Side-chain requirements for a nanobody against a plant dynein light chain

A surface that mixes hydrocarbon with charge poses a double problem: a binder must cover the nonpolar groups without stripping water from polar ones that it cannot pair. The site considered here, on a dynein light chain from flowering plants (Mesangiospermae), is such a surface, and the binder is a nanobody. All structures are modelled, and every effect on binding is an estimate that no experiment has tested.

Target sequence: MLEGKAVVGETDMLQTMQQDALHLAAKALDIFDVTESTDIARFIKKDFDRVHGPGWQCIVGMDFGSFVTHYHGCFIHFCIGNLAILLFKGLGREVVSSTGDC

Starting nanobody: ELQLVESGGGLVQAGGSLTVSCAASGFTLSDYTTGWSRQAPGKERELVAAIFKDGSTYYADTVKGRFTISRDNAKNTLYLQMNSLKPEDTAMYYCAAKILRIVGGRIVLYDYWGQGTQVTVSG

Modelled complex:
């Protein structure tokens, strides 16, 4: 299973929530190409909002830096292969946006 | 050898219904995430629906509520029930299995596709 091949970086999530994040990432990679990072992020964010309540934010890419403010127990950074995934619940209103090209 | 064969496409009126199917051989559908993608002329292929190994499903927003994916494990066959069809649903519909591996620290995707079945929605 792809989630068993994930490398978890930093997290303060409970183990069951970590497993949910890894499982969702593996599911996303079963249906989206790795270059479709916005689609992967949307898939993970929307399902996490449905299951764990609203306000989740997800960033997906090959190489990025991040520094975020998040609620306690609501942060995970992990990799599957060369794809890095950041998932957290942070301060902000519930507005969903796609990032454009830089 | 893996083989996917789609059937059941055709011409249907707007608002109508159609079921397409995909017979798999050489592998067991339930061991993989499988699904349907479609490609309209001059457009890129888009994912329509998928069914995961655990039986949970995914639908593109454009078809949610109108399309239903299902899998018959005894027949090793994947189905897409399409209701309330619109002219914009006109496309070649492909059955696919996605096999994803990590090789040398990189994600490598092995796509397996059928030859497709045409769905044309008039009106």
């Amino acid at each position: 299973m792809l989630e068993g091949k994930a490398v978890v970086g930093e997290t303060d999530m409970l183990q069951t929530m970590q497993q949910d994040a890894l499982h969702l990432a593996a599911k996303a990679l079963d249906i989206f190409d790795v270059t479709e990072s916005t689609d992967i992020a949307r898939f993970i964010k929307k399902d996490f909002d449905r299951v764990h309540g609203p306000g989740w934010q997800c960033i997906v890419g090959m190489d990025f830096g991040s520094f975020v403010t998040h609620y306690h127990g609501c942060f995970i950074h992990f990799c599957i292969g060369n794809l890095a995934i950041l998932l957290f619940k942070g301060l902000g209103r519930e507005v969903v946006s796609s990032t454009g090209d830089c | 050898e893996l083989q996917l064969v789609e059937s059941g496409g055709g011409l249907v009126q707007a608002g109508g219904s159609l079921t397409v199917s995909c017979a798999a051989s050489g592998f067991t559908l339930s061991d993989y995430t499988t699904g349907w993608s479609r490609q309209a002329p001059g457009k890129e292929r888009e994912l329509v629906a998928a069914i995961f190994k655990d039986g949970s499903t995914y639908y593109a927003d454009t078809v949610k509520g109108r399309f239903t994916i299902s899998r018959d494990n005894a027949k090793n066959t994947l189905y897409l029930q399409m209701n309330s069809l619109k002219p914009e649903d006109t496309a070649m519909y492909y059955c696919a299995a996605k096999i994803l591996r990590i090789v040398g620290g990189r994600i490598v995707l092995y796509d397996y596709w059928g030859q497709g079945t045409q769905v044309t929605v008039s009106g």

Residues are numbered sequentially along each chain, not by an antibody scheme. Of the nanobody's binding loops, CDR1 hydrogen-bonds through Thr33 to target Asp30, while CDR2 faces the target's helical residues Lys27, Ile31 and Phe43. CDR3 extends across target Leu2, Leu29, Val34 and Ile80 to the loop bearing Asn82. Each mutant is made from, and compared with, the running best, initially the starting design.

(1) D54N+K98L removes two charges from the binder. Asp54 in CDR2 forms a salt bridge with target Lys27, and Lys98 in CDR3 hydrogen-bonds to the backbone of target Ile31. Computed binding goes down sharply, and the mutant cannot be placed reliably on the target. Loss of either polar pairing could be responsible, but this mutant cannot separate them.

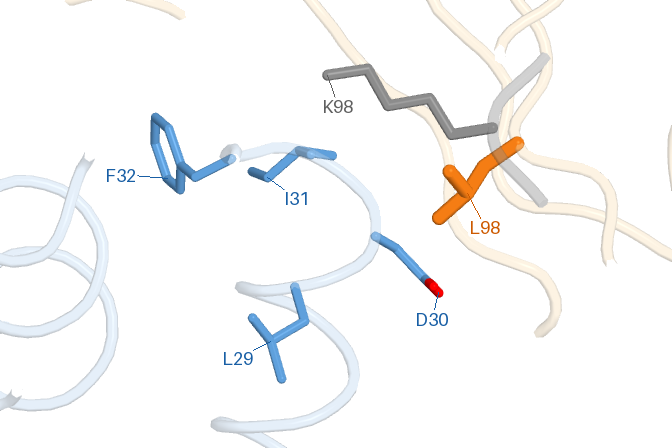
K98L, laid onto the earlier pose, is shown near target Leu29, Asp30, Ile31 and Phe32, with the old side chain gray, the new one orange and target residues blue. Throughout, dashed lines are the polar contacts of just the one model drawn; the text follows the consensus of the predictions, so the two can differ.

(2) F52R replaces a CDR2 ring that rests against target Lys27, Ile31 and Phe43. The mutant is a far poorer predicted binder, with no dependable bound arrangement. Arginine probably covers this nonpolar patch badly, and it would bring a positive charge close to that of the target lysine.

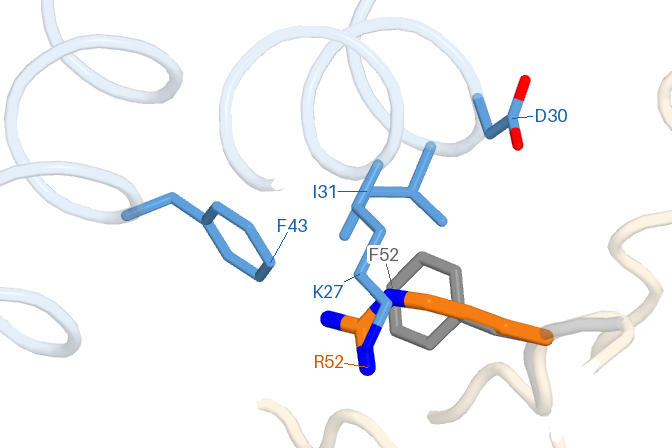
F52R is laid onto the earlier pose beside target Lys27, Asp30, Ile31 and Phe43.

(3) L100I moves the branch point of a CDR3 side chain that touches target Leu2 and Leu29. Predicted binding is essentially unchanged, so the starting design remains the running best. Isoleucine meets the same residues, suggesting that the two isomers offer much the same nonpolar surface here.

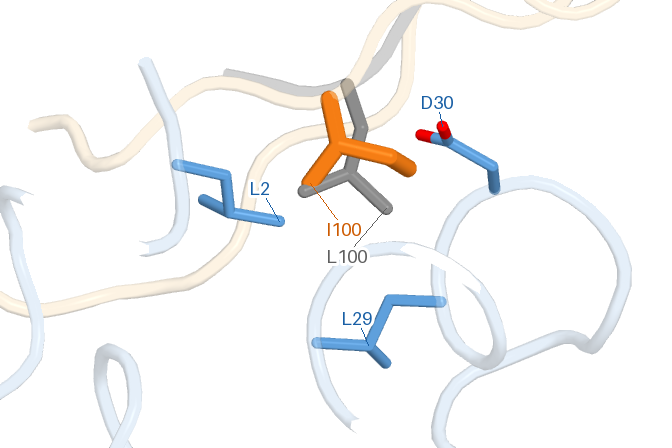
L100I is shown with target Leu2, Leu29 and Asp30.

(4) L100V shortens that same leucine lying against target Leu2 and Leu29. Predicted binding is improved, and the edit is carried forward. Valine keeps only the Leu2 contact, but binder Ile107 gains a backbone hydrogen bond to target Asn82 and packing against target Leu83. The smaller residue may let the rest of CDR3 settle more closely.

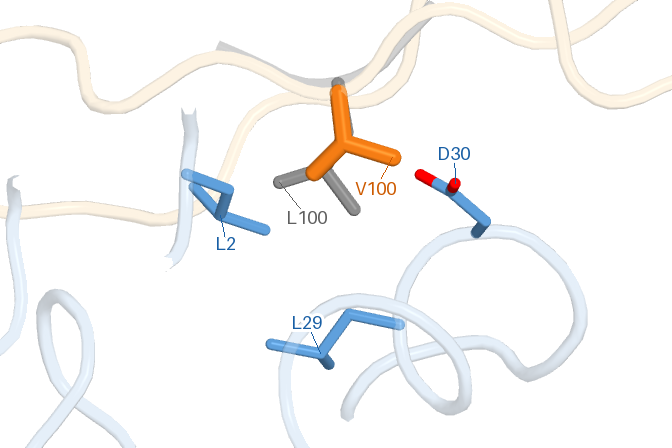
L100V appears beside target Leu2, Leu29 and Asp30.

(5) Y58W+I107L alters two loops. Tyr58 in CDR2 covers target Ile31, Phe32 and Phe43, while Ile107 in CDR3 lies among target Leu29, Val34, Ile80 and Leu83. Computed binding goes up, and both edits join the running best. Tryptophan retains the tyrosine's partners. Leucine retains the isoleucine's, including the backbone bond to target Asn82, and adds target Leu2. Binder Val100 also reaches target Leu29 and Asp30. Fuller nonpolar coverage is a plausible cause, though neither edit can be credited alone.

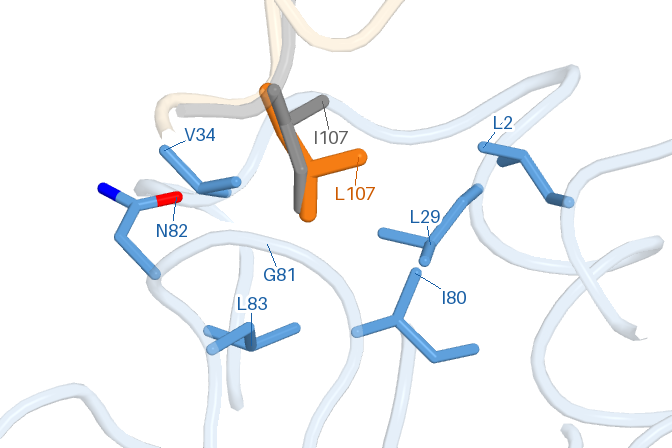
I107L is shown among target Leu2, Leu29, Val34, Ile80, Asn82 and Leu83.

(6) A50V enlarges a CDR2 alanine that only grazes target Ile31. Predicted binding is greatly reduced. Valine makes no fuller contact, while binder Lys98, Val100 and Leu109 lose their packing against target Ile31, Leu29 and Phe32, respectively. Branching next to the backbone may disturb the neighbouring CDR3, but the local contact does not explain the loss.

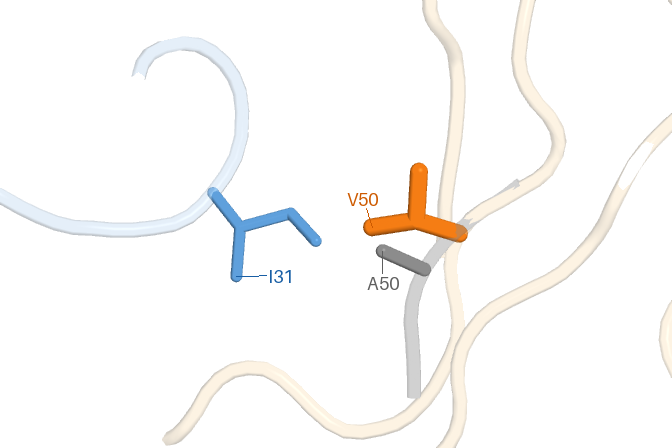
A50V is shown next to target Ile31.

(7) R106Q removes the charge from a CDR3 residue that leans on target Asn82. By the score, the mutant is about level with the running best, and arginine is retained. Glutamine makes the same contact, which therefore seems not to need a positive charge.

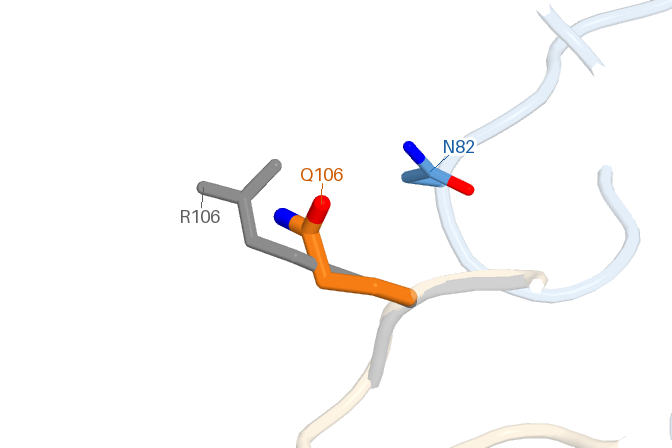
R106Q appears alongside target Asn82.

(8) K98T shortens and neutralises the CDR3 lysine, which in the running best lies against target Ile31. The edit is expected to reduce affinity severely, and no trustworthy complex emerges. Together with the earlier mutant carrying K98L, this suggests that the lysine's reach or charge helps to seat CDR3.

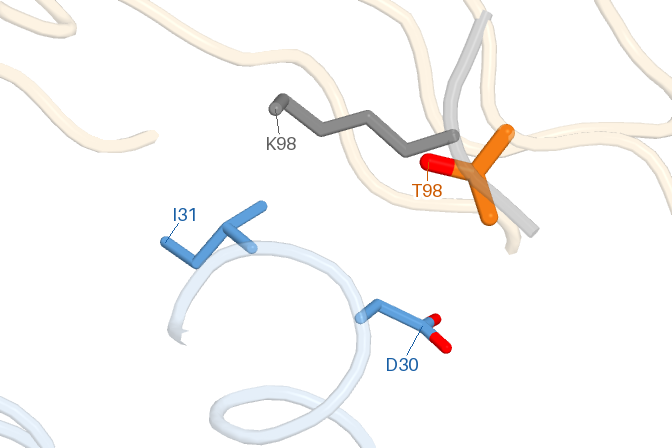
K98T is laid onto the earlier pose near target Asp30 and Ile31.

(9) L107G+L109I changes two CDR3 leucines. Leu107 sits among target Leu2, Leu29, Val34, Ile80 and Leu83, and Leu109 touches target Ile31 and Phe32. Computed binding goes down steeply. The nanobody shifts, neither new residue holds a persistent contact, and binder Val100 also disengages. Deleting a well-surrounded side chain while making the backbone more flexible is the likelier cause, although L109I may contribute.

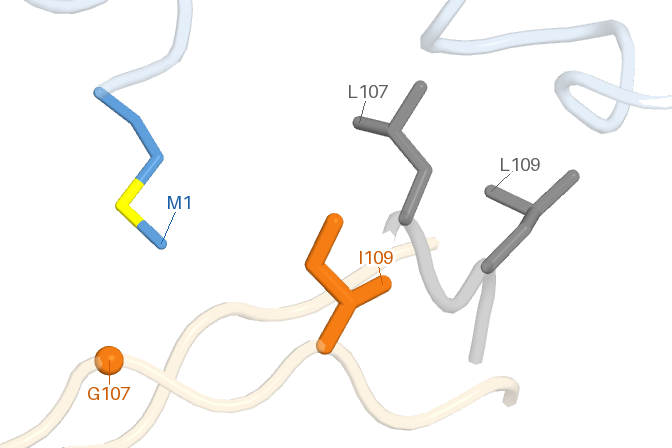
L107G+L109I is shown near target Met1, with the old binder laid onto the new pose.

(10) S56D+W58Y edits CDR2, where Ser56 hydrogen-bonds to target Lys27 and Trp58 covers target Ile31, Phe32 and Phe43. The mutant is inferior by the score. Aspartate forms a salt bridge with Lys27 and tyrosine keeps the tryptophan's partners, but binder Val100 loses target Leu29. The smaller ring may bury less surface, or a second carboxylate near binder Asp54 may be costly. A new salt bridge thus does not guarantee a net gain.

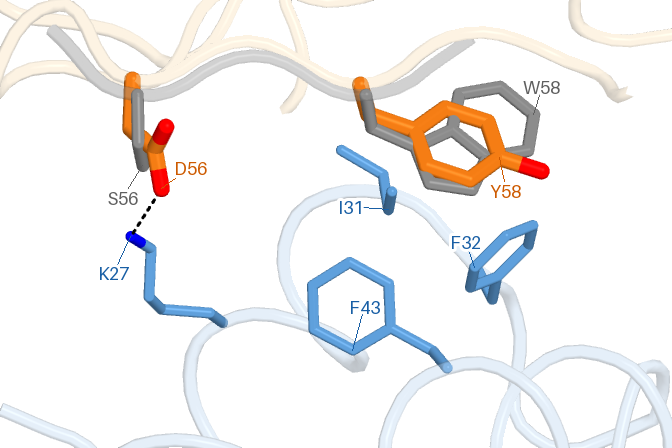
S56D+W58Y is shown with target Lys27, Ile31, Phe32 and Phe43.

(11) W58H+V100L replaces the binder's indole over target Ile31, Phe32 and Phe43, along with its valine against target Leu2, Leu29 and Asp30. A much poorer predicted binder results. Histidine misses Phe32, leucine misses Asp30, and binder Leu107 and Leu109 give up part of their packing. Binder Lys98 gains hydrogen bonds to the target backbone, apparently too little to offset the thinner nonpolar contact. Either edit could be responsible.

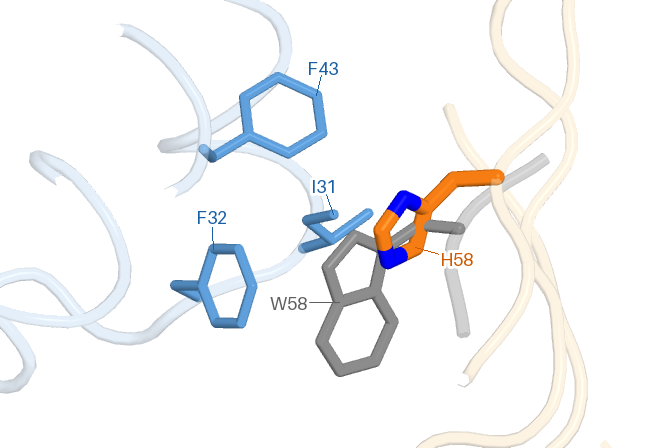
W58H appears against target Ile31, Phe32 and Phe43.

(12) A50Y puts an aromatic ring in place of the CDR2 alanine at the fringe of target Ile31. Predicted binding is about the same, and alanine stays. Tyrosine packs against Ile31, while binder framework residue Leu47 gains target Phe32 and binder Phe52 gains target Asp30, all without evident benefit. Since tyrosine is tolerated, the penalty for valine probably reflects shape more than bulk.

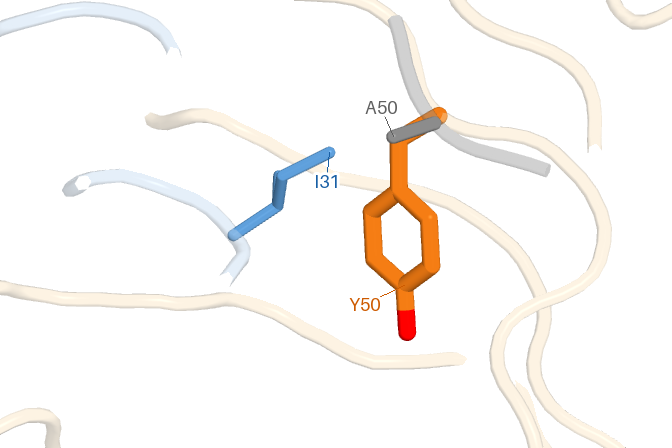
A50Y is shown next to target Ile31.

(13) V100N+G105L changes the CDR3 valine that touches target Leu2, Leu29 and Asp30, and the CDR3 glycine whose backbone hydrogen-bonds to that of target Asn82. Predicted binding is reduced. Neither replacement stays in contact with the target, and binder Arg106 and Leu107 lose their hold on Asn82. An amide may suit the target's leucines poorly, and the loop may need glycine's conformational freedom, but the effects are not separated.

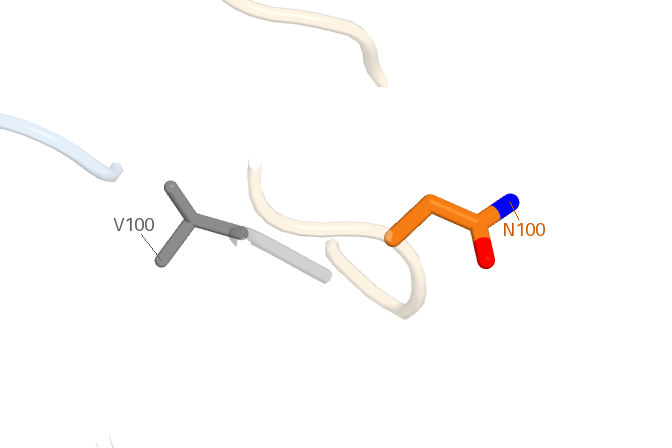
V100N is shown with the old binder laid onto the new pose and no target residue close enough to draw.

(14) W58H alone exchanges the CDR2 tryptophan that spans target Ile31, Phe32 and Phe43. Computed binding goes far down. Histidine again fails to reach Phe32, and binder Lys98 and Val100 lose some packing. This edit is therefore sufficient for a large penalty, probably because imidazole is too small and polar for the patch.

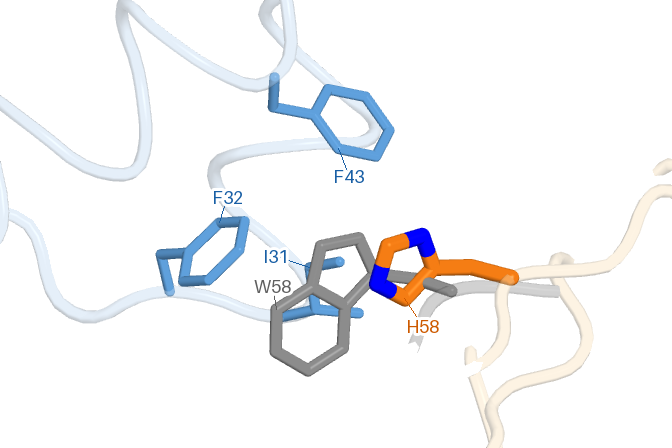
W58H is shown with target Ile31, Phe32 and Phe43.

(15) V100L alone lengthens the CDR3 valine beside target Leu2, Leu29 and Asp30. The mutant is markedly inferior by the score. Leucine keeps both target leucines but loses Asp30, and binder Phe52, Lys98 and Arg106 part from target Phe43, Ile31 and Asn82, respectively. In agreement with the fourth mutant, the extra carbon seems to interfere with seating elsewhere.

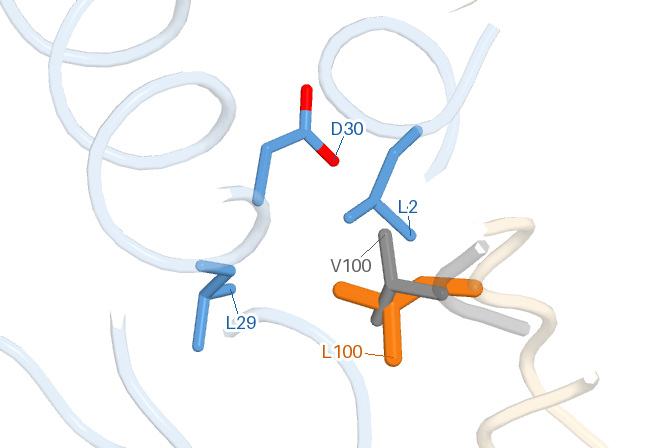
V100L appears beside target Leu2, Leu29 and Asp30.

(16) L109R places a charged side chain where a CDR3 leucine rests on target Ile31 and Phe32. The edit is expected to enhance affinity and is kept. Arginine hydrogen-bonds to the backbone of target Leu29, Asp30 and Phe32, although binder Lys98 loses target Ile31 and binder Val100 retains only target Leu2. A target helix gives way to a loop here, and the free carbonyl oxygens typical of a helix end probably suit a positively charged hydrogen-bond donor.

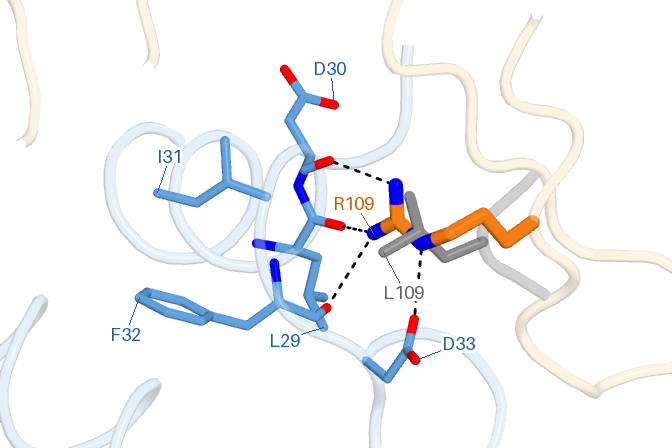
L109R is shown with target Leu29, Asp30, Ile31, Phe32 and Asp33.

The best design overall carries Y58W+L100V+I107L+L109R and is a far better predicted binder than the starting nanobody.

Final nanobody: ELQLVESGGGLVQAGGSLTVSCAASGFTLSDYTTGWSRQAPGKERELVAAIFKDGSTWYADTVKGRFTISRDNAKNTLYLQMNSLKPEDTAMYYCAAKIVRIVGGRLVRYDYWGQGTQVTVSG

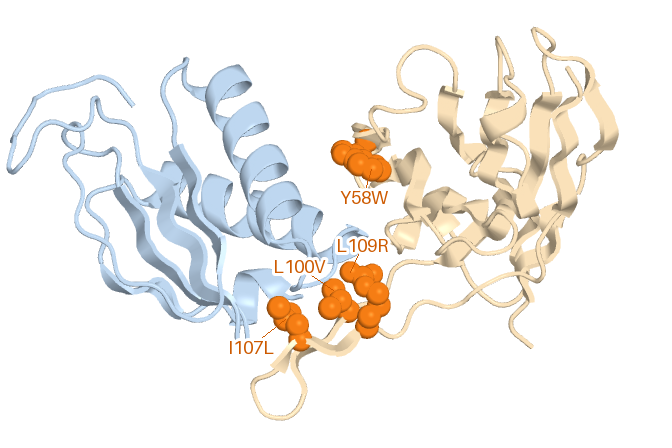
The whole final complex is shown with the target pale blue, the binder pale orange and the side chains that differ from the start as orange spheres.

The predictions favour a binder that covers two nonpolar patches and pairs the polar groups around them. Over target Ile31, Phe32 and Phe43, they favour broad aromatic side chains, here binder Phe52 and Trp58, although tryptophan is never compared with tyrosine in isolation. Over target Leu2, Leu29, Val34 and Ile80, they favour an aliphatic residue such as leucine at binder position 107 and a compact valine at 100, alongside the unvaried Ile102.

Among polar contacts, the models favour binder Arg109 against the backbone at the target's helix end. They retain binder Asp54 and Ser56 at target Lys27, binder Thr33 at target Asp30, and backbone bonds from binder Gly105 and Leu107 to target Asn82. Binder Lys98 appears worth keeping even though its direct contact does not persist, whereas position 106 tolerates glutamine and position 50 tyrosine.

The predictions argue against binder arginine at 52, histidine at 58, valine at 50, threonine at 98 and leucine at 100. On the weaker evidence of paired edits, they also discourage neutralising 54, adding an acid at 56, making 100 polar, enlarging 105 or removing the side chain at 107.